# Mutations in an antibody Fv modelled against thioredoxin

Target, thioredoxin: MEIIILGSGCPNCRKLEENAKKAAAELKIKAKFSKITDYAKMAEYGISATPALVIDGEVVLSGTYSSAQAIKEILGDYI

Starting Fv, numbered sequentially along each chain: VH: QVQLQQSGAELVRPGTSVKVSCKASGYGSTSHTMEWIKQRPGQGLEWIGVIASVNDFTNYNEKFRVKATLTADKSSSTAYMQLSSLTSDDSAVYFCARRRGFYWGQGTLVTVSA VL: DIVMTQAAPSVPVTPGESVSISCRSSKSLDSSDGETQLFWFLQRPGQSPQVLIYRVSNRYSGVPDRFSGSGSGTAFTLRISRVEAEDVGVYYCMQRHRTPGTFGSGTRLEIK

Computed backbone of the complex, before any changes:
């Protein structure tokens, strides 16, 4: 599973990343995490706001972070 | 097993709106993303968008961003798609799908007729 | 948008024979984790689409092993060996590498 955090490294970006890692660990998912801060690369995902969460190439969250439990529920659809 | 039950067929006039529902039921139905797909007669499938009911996040195919509005009611496990400013090009079967297409609803026929 | 092309709109087949259905993408679907998001669906007459193959080559639960998928980059193939009457329908490839997810135009499998 490929999990990408889109954003500039702001506090909400760090919270989103932390919660996504916690959610993946709780589900025992083998995930490759990466971060993208380059605007040109972020534009390839069509987002309008950061931070954003991308799972297997699909944007599933944009413009805020979410709790680890909420991300865990979303990740369940990608297993 | 997840089951997706869609609302019944709609016959509507141009310029109006229609709202299609999709109710999820079954074991393990805690998943929270619902996708919508359009199929016109004799044509292929088009991805409309997705809603994550956990936080009501929506992501649309830009082609449908003005046409379609996706909503969800987590308490009833029901997702909705509203189509606005209907034209004959909107006449199609509309499917909801869960788990990235592992589960599909039965489809809802929308017919736009003058 | 990534365009998915299925060059053959239909393929006639005699029961018991094998067939291959081709799908090409306008961009590489290679991903950093090696899990290419290319899917195959079957839509039988009067039914909703159903998933056959996910991530290029993985058969969904209950799909017979006579269905197999292969490919990488921009070129993908669904192979159906020993075709049966129940295999009649339209086969779609779909990419989920980038939003919006896109489908091929479909290939109808017909019994001669």
């Amino acid at each position: 599973m490929e999990i990408i955090i889109l954003g500039s490294g702001c506090p909400n970006c760090r919270k989103l990343e932390e919660n996504a890692k916690k959610a993946a660990a709780e589900l025992k998912i083998k995930a490759k995490f990466s971060k993208i801060t380059d605007y040109a690369k972020m534009a390839e995902y069509g987002i309008s706001a950061t931070p954003a969460l991308v799972i297997d190439g699909e944007v599933v969250l944009s413009g805020t972070y979410s709790s680890a439990q909420a991300i865990k529920e979303i990740l369940g659809d990608y297993i | 097993q997840v089951q997706l039950q869609q609302s019944g067929a709609e016959l509507v006039r141009p310029g109006t709106s229609v709202k299609v529902s999709c109710k999820a039921s079954g074991y393990g139905s805690t998943s929270h993303t619902m996708e919508w797909i359009k199929q016109r007669p004799g044509q292929g499938l088009e991805w409309i968008g997705v809603i994550a009911s956990v936080n009501d996040f929506t992501n649309y195919n830009e082609k449908f961003r003005v046409k379609a509005t996706l909503t969800a009611d987590k308490s009833s496990s029901t997702a909705y798609m509203q189509l606005s400013s209907l034209t004959s090009d909107d006449s199609a079967v509309y499917f909801c799908a869960r788990r990235r297409g592992f589960y599909w609803g039965q489809g809802t026929l929308v017919t736009v007729s003058a | 948008d990534i365009v998915m092309t299925q060059a053959a709109p239909s393929v006639p087949v005699t029961p018991g024979e094998s067939v291959s259905i081709s799908c090409r993408s306008s961009k590489s679907l290679d991903s950093s984790d090696g899990e290419t998001q290319l899917f195959w669906f079957l839509q039988r007459p009067g039914q909703s689409p159903q998933v056959l193959i996910y991530r290029v080559s993985n058969r969904y639960s209950g799909v017979p092993d006579r269905f197999s998928g292969s490919g990488s980059g921009t070129a993908f193939t669904l192979r159906i060996s020993r075709v049966e009457a129940e295999d009649v329908g339209v086969y779609y490839c779909m990419q989920r590498h980038r939003t919006p997810g896109t489908f091929g135009s479909g290939t109808r499998l017909e019994i001669k």

All structures and outcomes described here were computed rather than measured, and remain unverified predictions.

## 1. Heavy-chain Val54 and light-chain Arg96

The first candidate had proline in place of heavy-chain Val54 (CDR-H2), which lay against target Ala70, and isoleucine in place of light-chain Arg96 (CDR-L3), which formed a salt bridge with target Glu58. Predicted affinity decreased relative to the starting design, which remained the reference. Proline reached target Ala70, Glu73 and Ile74, but isoleucine only grazed target Asp56 and Gly57. The lost charge pair may have outweighed the added packing.

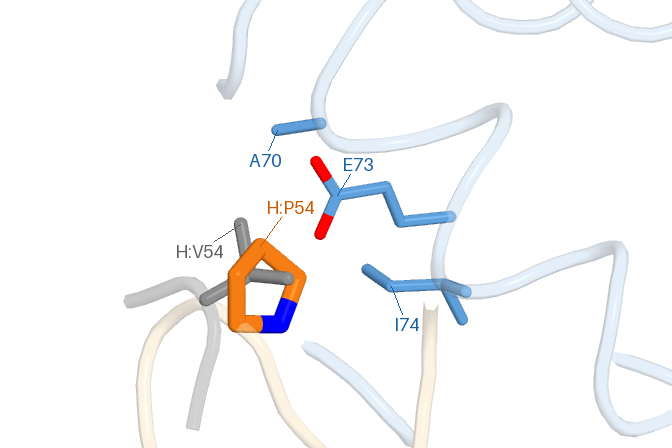
Proline in place of heavy-chain Val54 near target Ala70, Glu73 and Ile74, with the old side chain gray, the new one orange and target residues blue. In every panel, a dashed line is a polar contact in that particular model; the text follows the consensus of the predictions, so the two can differ.

## 2. Heavy-chain Phe57 and light-chain Ser32

Threonine replaced heavy-chain Phe57 (CDR-H2), which covered target Val59, Val60 and Leu61. Glycine replaced light-chain Ser32 (CDR-L1), which hydrogen-bonded to target Glu2 and Lys32. The modelled interaction suffered greatly, and the reference stood. The candidate could not be placed reliably on the target, so neither mutation's share of the loss could be judged.

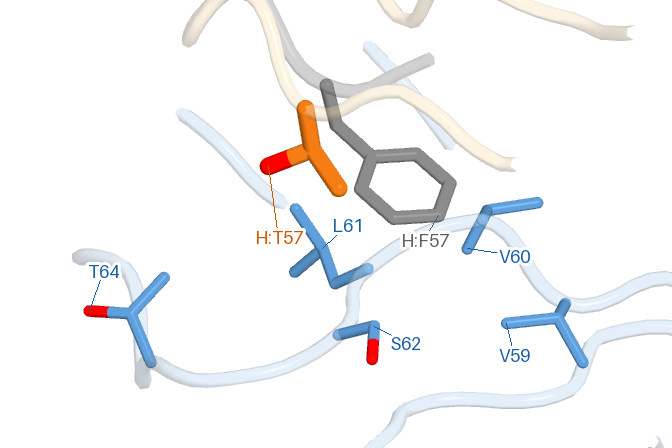
Threonine in place of heavy-chain Phe57, with target Val59, Val60, Leu61, Ser62 and Thr64.

## 3. Heavy-chain Ala52

Asparagine was evaluated in place of heavy-chain Ala52 (CDR-H2), which had no persistent target contact. This candidate was predicted to bind more strongly and became the reference. Asparagine rested against target Ile74, so its extra length probably filled space that alanine had left empty.

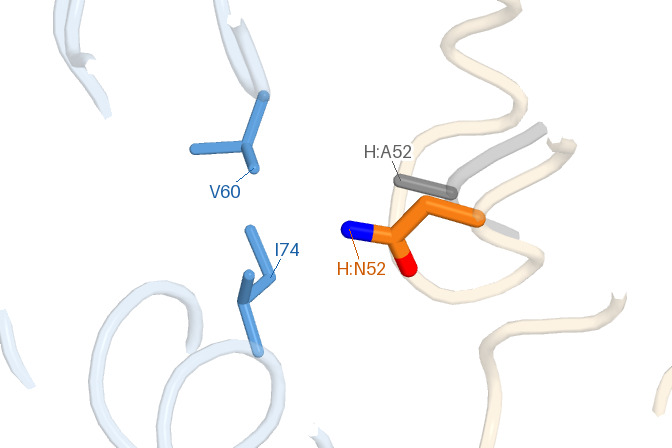
Asparagine in place of heavy-chain Ala52, with target Val60 and Ile74.

## 4. Light-chain Arg96

Serine took the place of light-chain Arg96, the salt-bridge partner of target Glu58. The candidate showed a loss in predicted affinity and was set aside. Serine made only marginal contact with target Asp56 and Gly57. This lone mutation suggested that a long, positive side chain was useful beside the acidic residue.

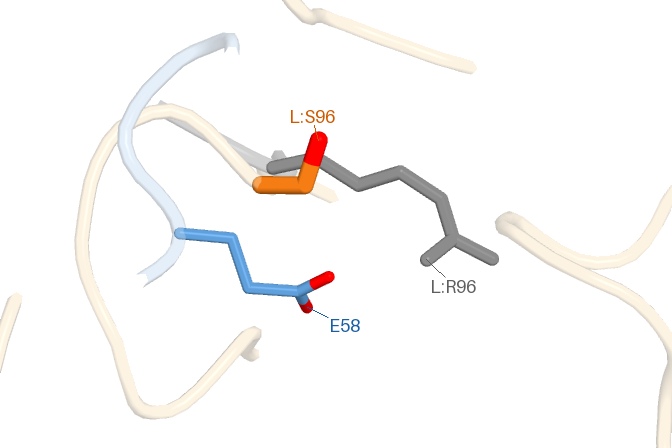
Serine in place of light-chain Arg96, with target Glu58.

## 5. Heavy-chain His32 and light-chain Arg96

Lysine replaced heavy-chain His32 (CDR-H1), whose backbone hydrogen-bonded to target Asp77, and phenylalanine replaced light-chain Arg96, which paired with target Glu58. Predicted affinity was roughly maintained, and the reference was unchanged. Lysine kept the backbone bond and leaned on target Glu73, while phenylalanine only brushed target Asp56 and Gly57. Heavy-chain Asn59, Arg99 and Arg100 gained hydrogen bonds to the target backbone. These gains may have offset the missing salt bridge, which thus appeared helpful but not indispensable.

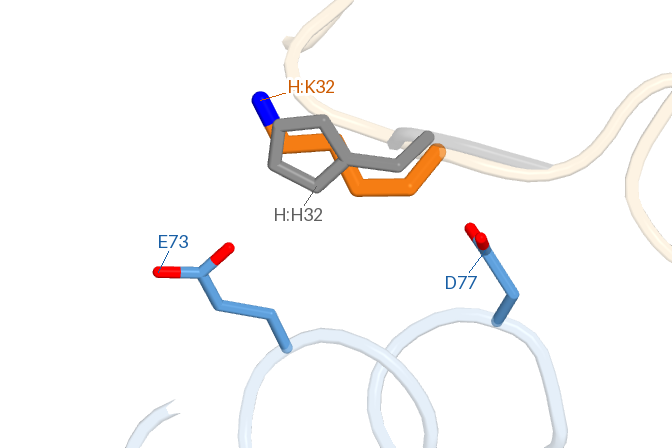
Lysine in place of heavy-chain His32, with target Glu73 and Asp77.

## 6. Heavy-chain Phe57 and light-chain Ser32

This candidate had leucine in place of heavy-chain Phe57, which now spanned target Val59 to Ser62, and arginine in place of light-chain Ser32, which hydrogen-bonded to target Glu2 and Lys32. The predicted interaction suffered badly, and neither mutation was kept. Leucine covered only target Val60 and Leu61. Arginine lost serine's hydrogen bonds, and light-chain Asp33 lost its bond to the target Glu2 backbone. Reduced hydrophobic cover and a poor fit for bulky arginine may both have contributed.

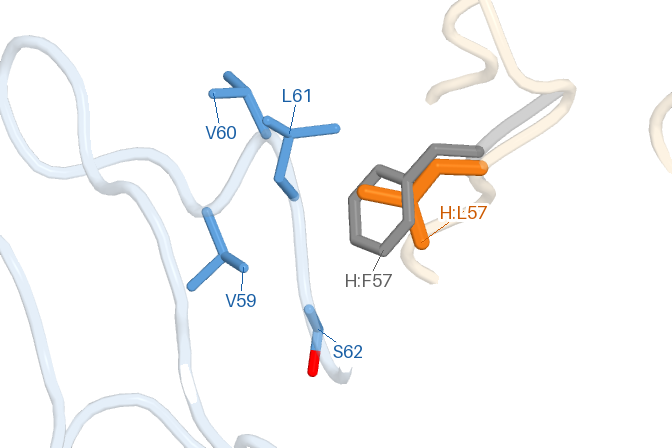
Leucine in place of heavy-chain Phe57, with target Val59, Val60, Leu61 and Ser62.

## 7. Heavy-chain Asn55 and light-chain Asp33

Tyrosine replaced heavy-chain Asn55 (CDR-H2), which lightly contacted target Val60, Leu61, Ser66 and Ile74. Asparagine replaced light-chain Asp33 (CDR-L1), which hydrogen-bonded to the backbone of target Met1 and Glu2 but lay near the like-charged target Asp56. The candidate was expected to bind far more weakly than the reference and was dropped. Tyrosine settled against target Ser66 and Ala70, while asparagine met target Glu2 and Lys32 without the former bonds. A carboxylate accepts hydrogen bonds from backbone amides well, which may have mattered more than relieving repulsion.

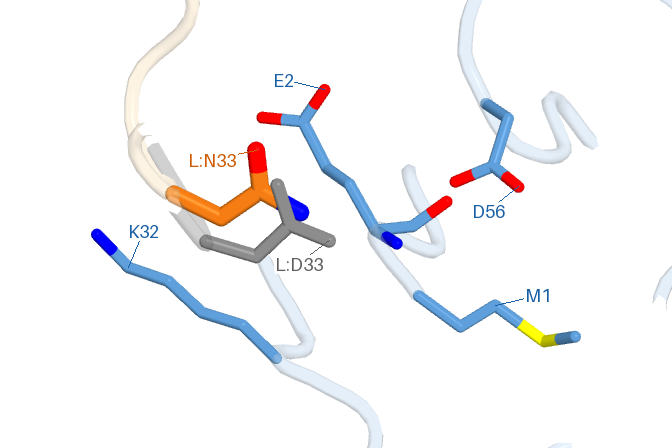
Asparagine in place of light-chain Asp33, with target Met1, Glu2, Lys32 and Asp56.

## 8. Light-chain Asp33 and Gln37

Isoleucine replaced light-chain Asp33, which held the backbone of target Met1 and Glu2, and lysine replaced light-chain Gln37 (CDR-L1), which abutted target Asp56. A large loss in affinity was predicted, so the reference was retained. Lysine touched target Asp56 without forming a salt bridge. Isoleucine met target Glu2, but its side chain could not hydrogen-bond, and light-chain Ser32 also lost its bonds to that residue. The loop's polar attachment had probably loosened.

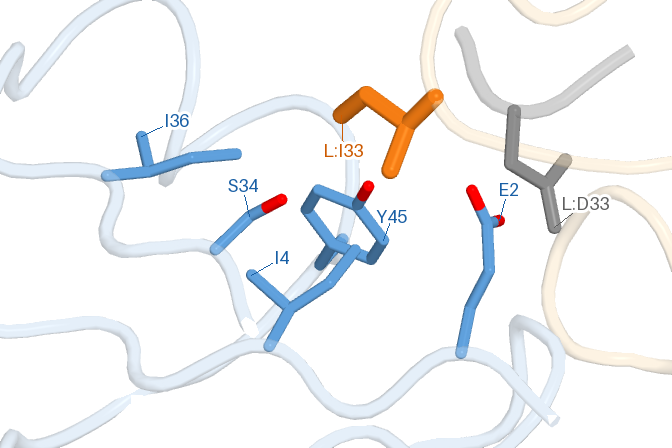
Isoleucine in place of light-chain Asp33, with the old binder overlaid on the new pose and target Glu2, Ile4, Ser34, Ile36 and Tyr45 drawn.

## 9. Heavy-chain Phe57 and light-chain Ser32

Arginine replaced heavy-chain Phe57, which covered target Val59 to Ser62, and aspartate replaced light-chain Ser32, which bonded to target Glu2 and Lys32. Computed affinity decreased relative to the reference, which stayed in place. The Fv adopted a different pose, with arginine against target Tyr45 and hydrogen-bonded to the target Glu44 backbone. Aspartate found no lasting partner. The charged residues plausibly suited neither the hydrophobic strand nor the vicinity of target Glu2.

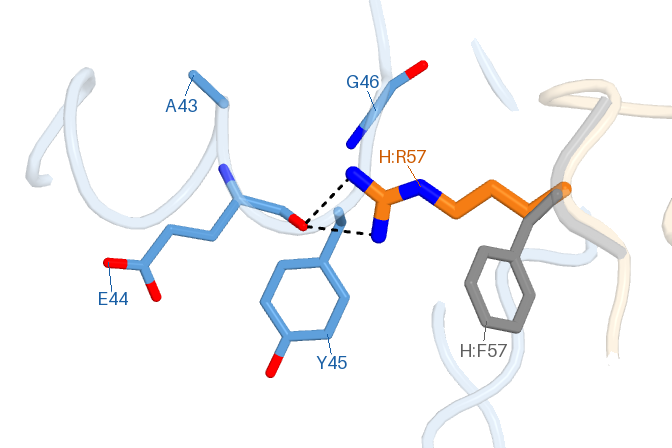
Arginine in place of heavy-chain Phe57, with the old binder overlaid on the new pose and target Ala43, Glu44, Tyr45 and Gly46 drawn.

## 10. Light-chain Arg98

Tyrosine was introduced in place of light-chain Arg98 (CDR-L3), which lay against target Tyr45 and hydrogen-bonded to it. The modelled interaction suffered, and arginine was kept. The new tyrosine only skimmed target Gly57, suggesting that its rigid ring could not reproduce the reach of a flexible arginine.

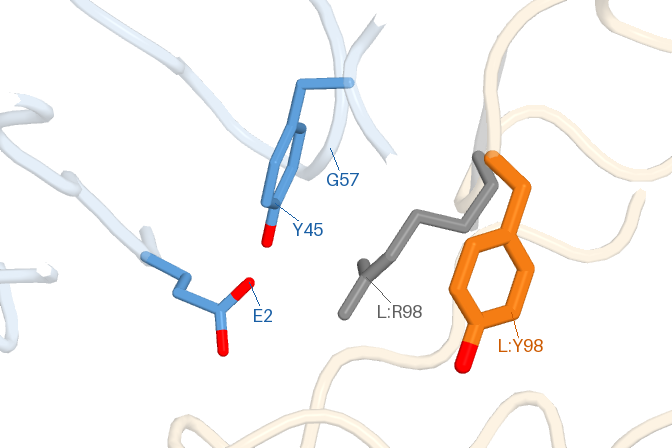
Tyrosine in place of light-chain Arg98, with target Glu2, Tyr45 and Gly57.

## 11. Heavy-chain His32 and light-chain Thr99

Phenylalanine replaced heavy-chain His32, whose backbone bonded to target Asp77, and asparagine replaced light-chain Thr99 (CDR-L3), which grazed target Gly57, Glu58 and Val59. This candidate was predicted to bind more strongly, and both mutations entered the reference. Neither new residue made more than slight contact, so their own interactions did not explain the gain. Elsewhere, heavy-chain Ser31 switched its hydrogen bond from target Asp77 to Glu73, heavy-chain Asn55 bonded to the target Val60 backbone, and heavy-chain Thr33 lost a bond to target Asp77.

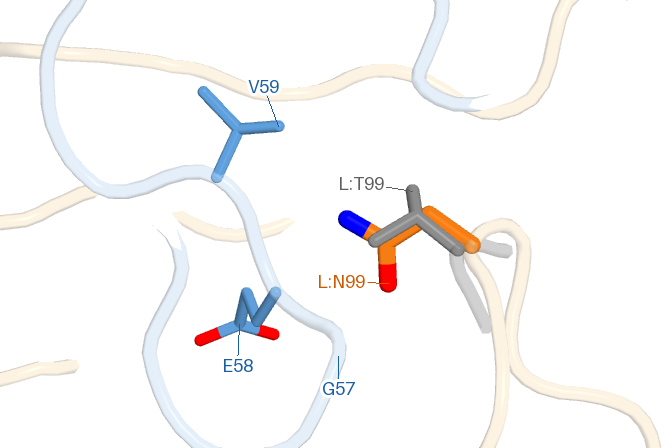
Asparagine in place of light-chain Thr99, with target Gly57, Glu58 and Val59.

## 12. Light-chain Arg98

This candidate had aspartate in place of light-chain Arg98, the partner of target Tyr45. It showed a large loss in predicted affinity and was not carried forward. Aspartate made no stable target contact. Like tyrosine, it failed to engage target Tyr45, and its negative charge near an acidic surface may explain the greater penalty.

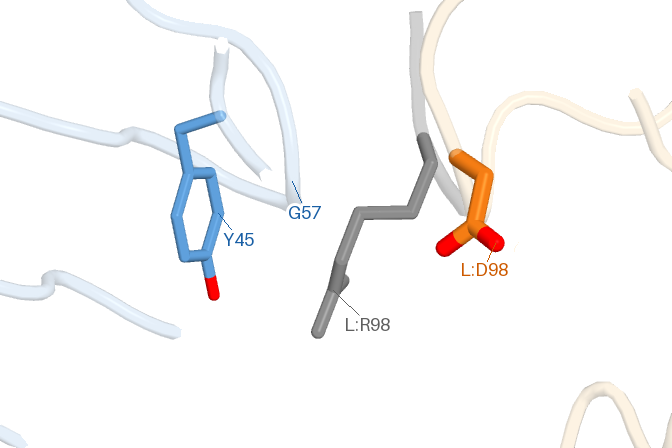
Aspartate in place of light-chain Arg98, with target Tyr45 and Gly57.

## 13. Heavy-chain Val50 and Phe57

Leucines replaced heavy-chain Val50 (CDR-H2), which rested on target Glu58, and heavy-chain Phe57, which covered target Val59 to Ser62. Predicted affinity decreased sharply, leaving the reference unchanged. Heavy-chain Leu50 scarcely reached target Glu58, and heavy-chain Leu57 again missed target Val59. Side-chain shape, beyond hydrophobicity alone, appeared to matter along this strand.

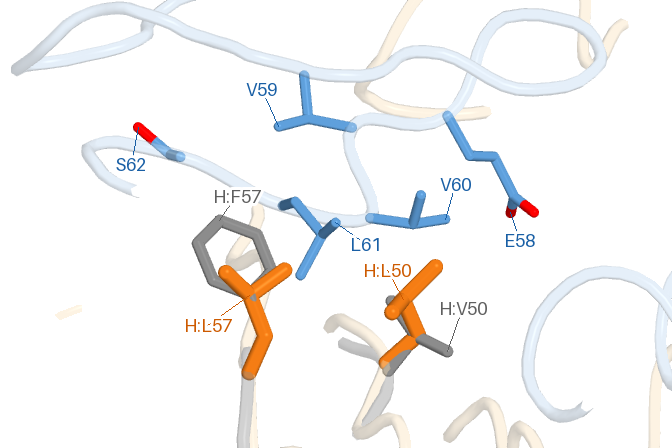
Leucines in place of heavy-chain Val50 and Phe57, with target Glu58, Val59, Val60, Leu61 and Ser62.

## 14. Heavy-chain Asn52 and light-chain Asp33

Glycines replaced heavy-chain Asn52, which touched target Ile74, and light-chain Asp33, which bonded to the backbone of target Met1 and Glu2. The computed interaction suffered severely, and the reference stood. Heavy-chain Gly52 had no consistent contact, light-chain Gly33 retained only faint ones, and heavy-chain Phe57 withdrew from target Leu61 and Ser62. Removing the side chains probably cost both packing and hydrogen bonding.

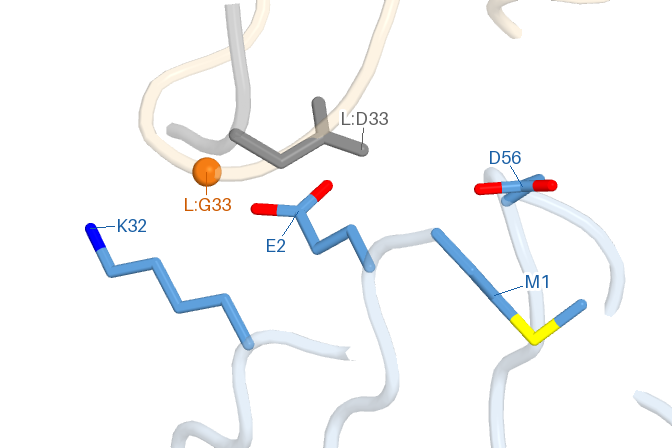
Glycine in place of light-chain Asp33, with target Met1, Glu2, Lys32 and Asp56.

## 15. Heavy-chain Asn52 and light-chain Asn99

Arginine replaced heavy-chain Asn52, beside target Ile74, and glycine replaced light-chain Asn99, which brushed target Gly57 to Val59. The candidate was predicted to bind much more weakly than the reference and was discarded. Arginine formed salt bridges with target Glu58 and Asp77, hydrogen-bonded to target Tyr78 and lay against target Val60 and Ile74. However, glycine lost contact, the heavy-chain Thr33 backbone released target Asp77, and heavy-chain Asn55 released target Val60. The contacts did not clearly explain so large a loss, although arginine may have crowded its neighbours.

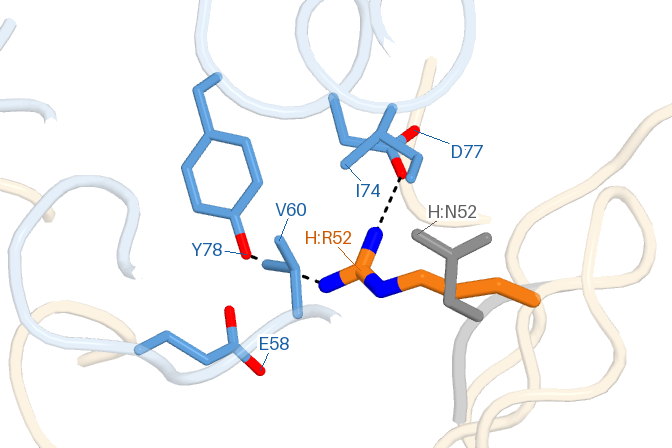
Arginine in place of heavy-chain Asn52, with target Glu58, Val60, Ile74, Asp77 and Tyr78.

## 16. Heavy-chain Ser31 and light-chain Asp33

Aspartate replaced heavy-chain Ser31 (CDR-H1), which hydrogen-bonded to target Glu73, and glycine replaced light-chain Asp33, which held the target's N-terminal backbone. A large loss in affinity was expected, and neither mutation was adopted. The new aspartate sat against the like-charged target Glu73, whose salt bridge with heavy-chain framework Lys74 disappeared. Glycine again made only faint contacts. Repulsion and lost hydrogen bonds were both plausible causes.

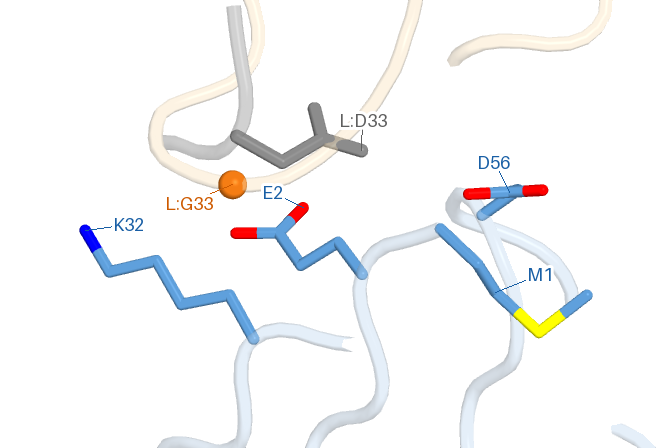
Glycine in place of light-chain Asp33, with target Met1, Glu2, Lys32 and Asp56.

## 17. Light-chain His97 and Asn99

Arginine replaced light-chain His97 (CDR-L3), which grazed target Gly57, and glutamine replaced light-chain Asn99, which loosely contacted target Gly57 to Val59. Predicted affinity increased, and this candidate became the reference. Arginine formed a salt bridge with target Glu2, while glutamine lay along target Glu58 and hydrogen-bonded to the target Val59 backbone. Salt bridges also formed from heavy-chain Arg99 to target Asp56 and from light-chain Arg96 to target Glu58. The longer side chains probably bridged gaps, although their separate contributions were not resolved.

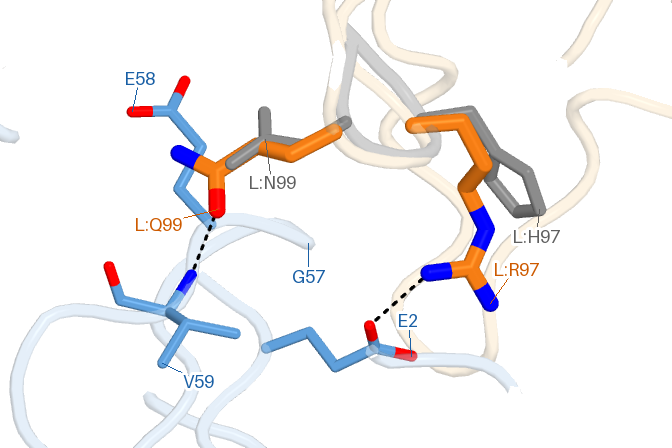
Arginine in place of light-chain His97 and glutamine in place of light-chain Asn99, with target Glu2, Gly57, Glu58 and Val59.

## Final design and target preferences

Candidate 17 was the best overall, with a confidently modelled interface and far stronger predicted binding than the starting design. It carried heavy-chain Phe32 and Asn52 and light-chain Arg97 and Gln99.

Final Fv: VH: QVQLQQSGAELVRPGTSVKVSCKASGYGSTSFTMEWIKQRPGQGLEWIGVINSVNDFTNYNEKFRVKATLTADKSSSTAYMQLSSLTSDDSAVYFCARRRGFYWGQGTLVTVSA VL: DIVMTQAAPSVPVTPGESVSISCRSSKSLDSSDGETQLFWFLQRPGQSPQVLIYRVSNRYSGVPDRFSGSGSGTAFTLRISRVEAEDVGVYYCMQRRRQPGTFGSGTRLEIK

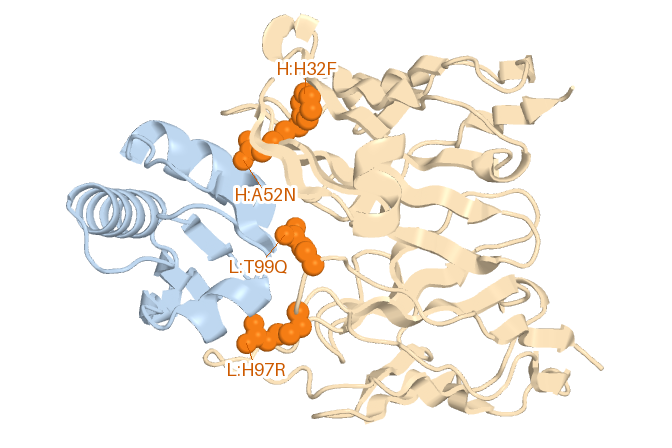
The final complex, with the target pale blue, the binder pale orange and side chains that differ from the start shown as orange spheres.

The predictions favored long, positive side chains facing the target's acidic residues. Heavy-chain Arg98 paired with target Asp77, heavy-chain Arg99 with target Asp56 and Glu58, and heavy-chain Lys74 with target Glu73. Light-chain Arg96 and Arg97 paired with target Glu58 and Glu2, respectively, and arginine was also preferred at light-chain position 98, against target Tyr45.

Shape appeared to matter too. The models favored an aromatic ring at heavy-chain position 57 over target Val59 to Ser62, and a medium-sized residue at heavy-chain position 52 near target Ile74. Small hydrogen-bonding residues, light-chain Ser32 and Asp33, suited the target's N-terminus, and light-chain Gln99 reached the target Val59 backbone. Apart from Asn52, these preferences came from paired mutations.

The predictions argued against new negative charges near the acidic surface, glycine at contact positions, and replacing light-chain Asp33 merely because a like charge lay nearby. Added salt bridges did not ensure a predicted gain when existing packing and backbone hydrogen bonds were lost.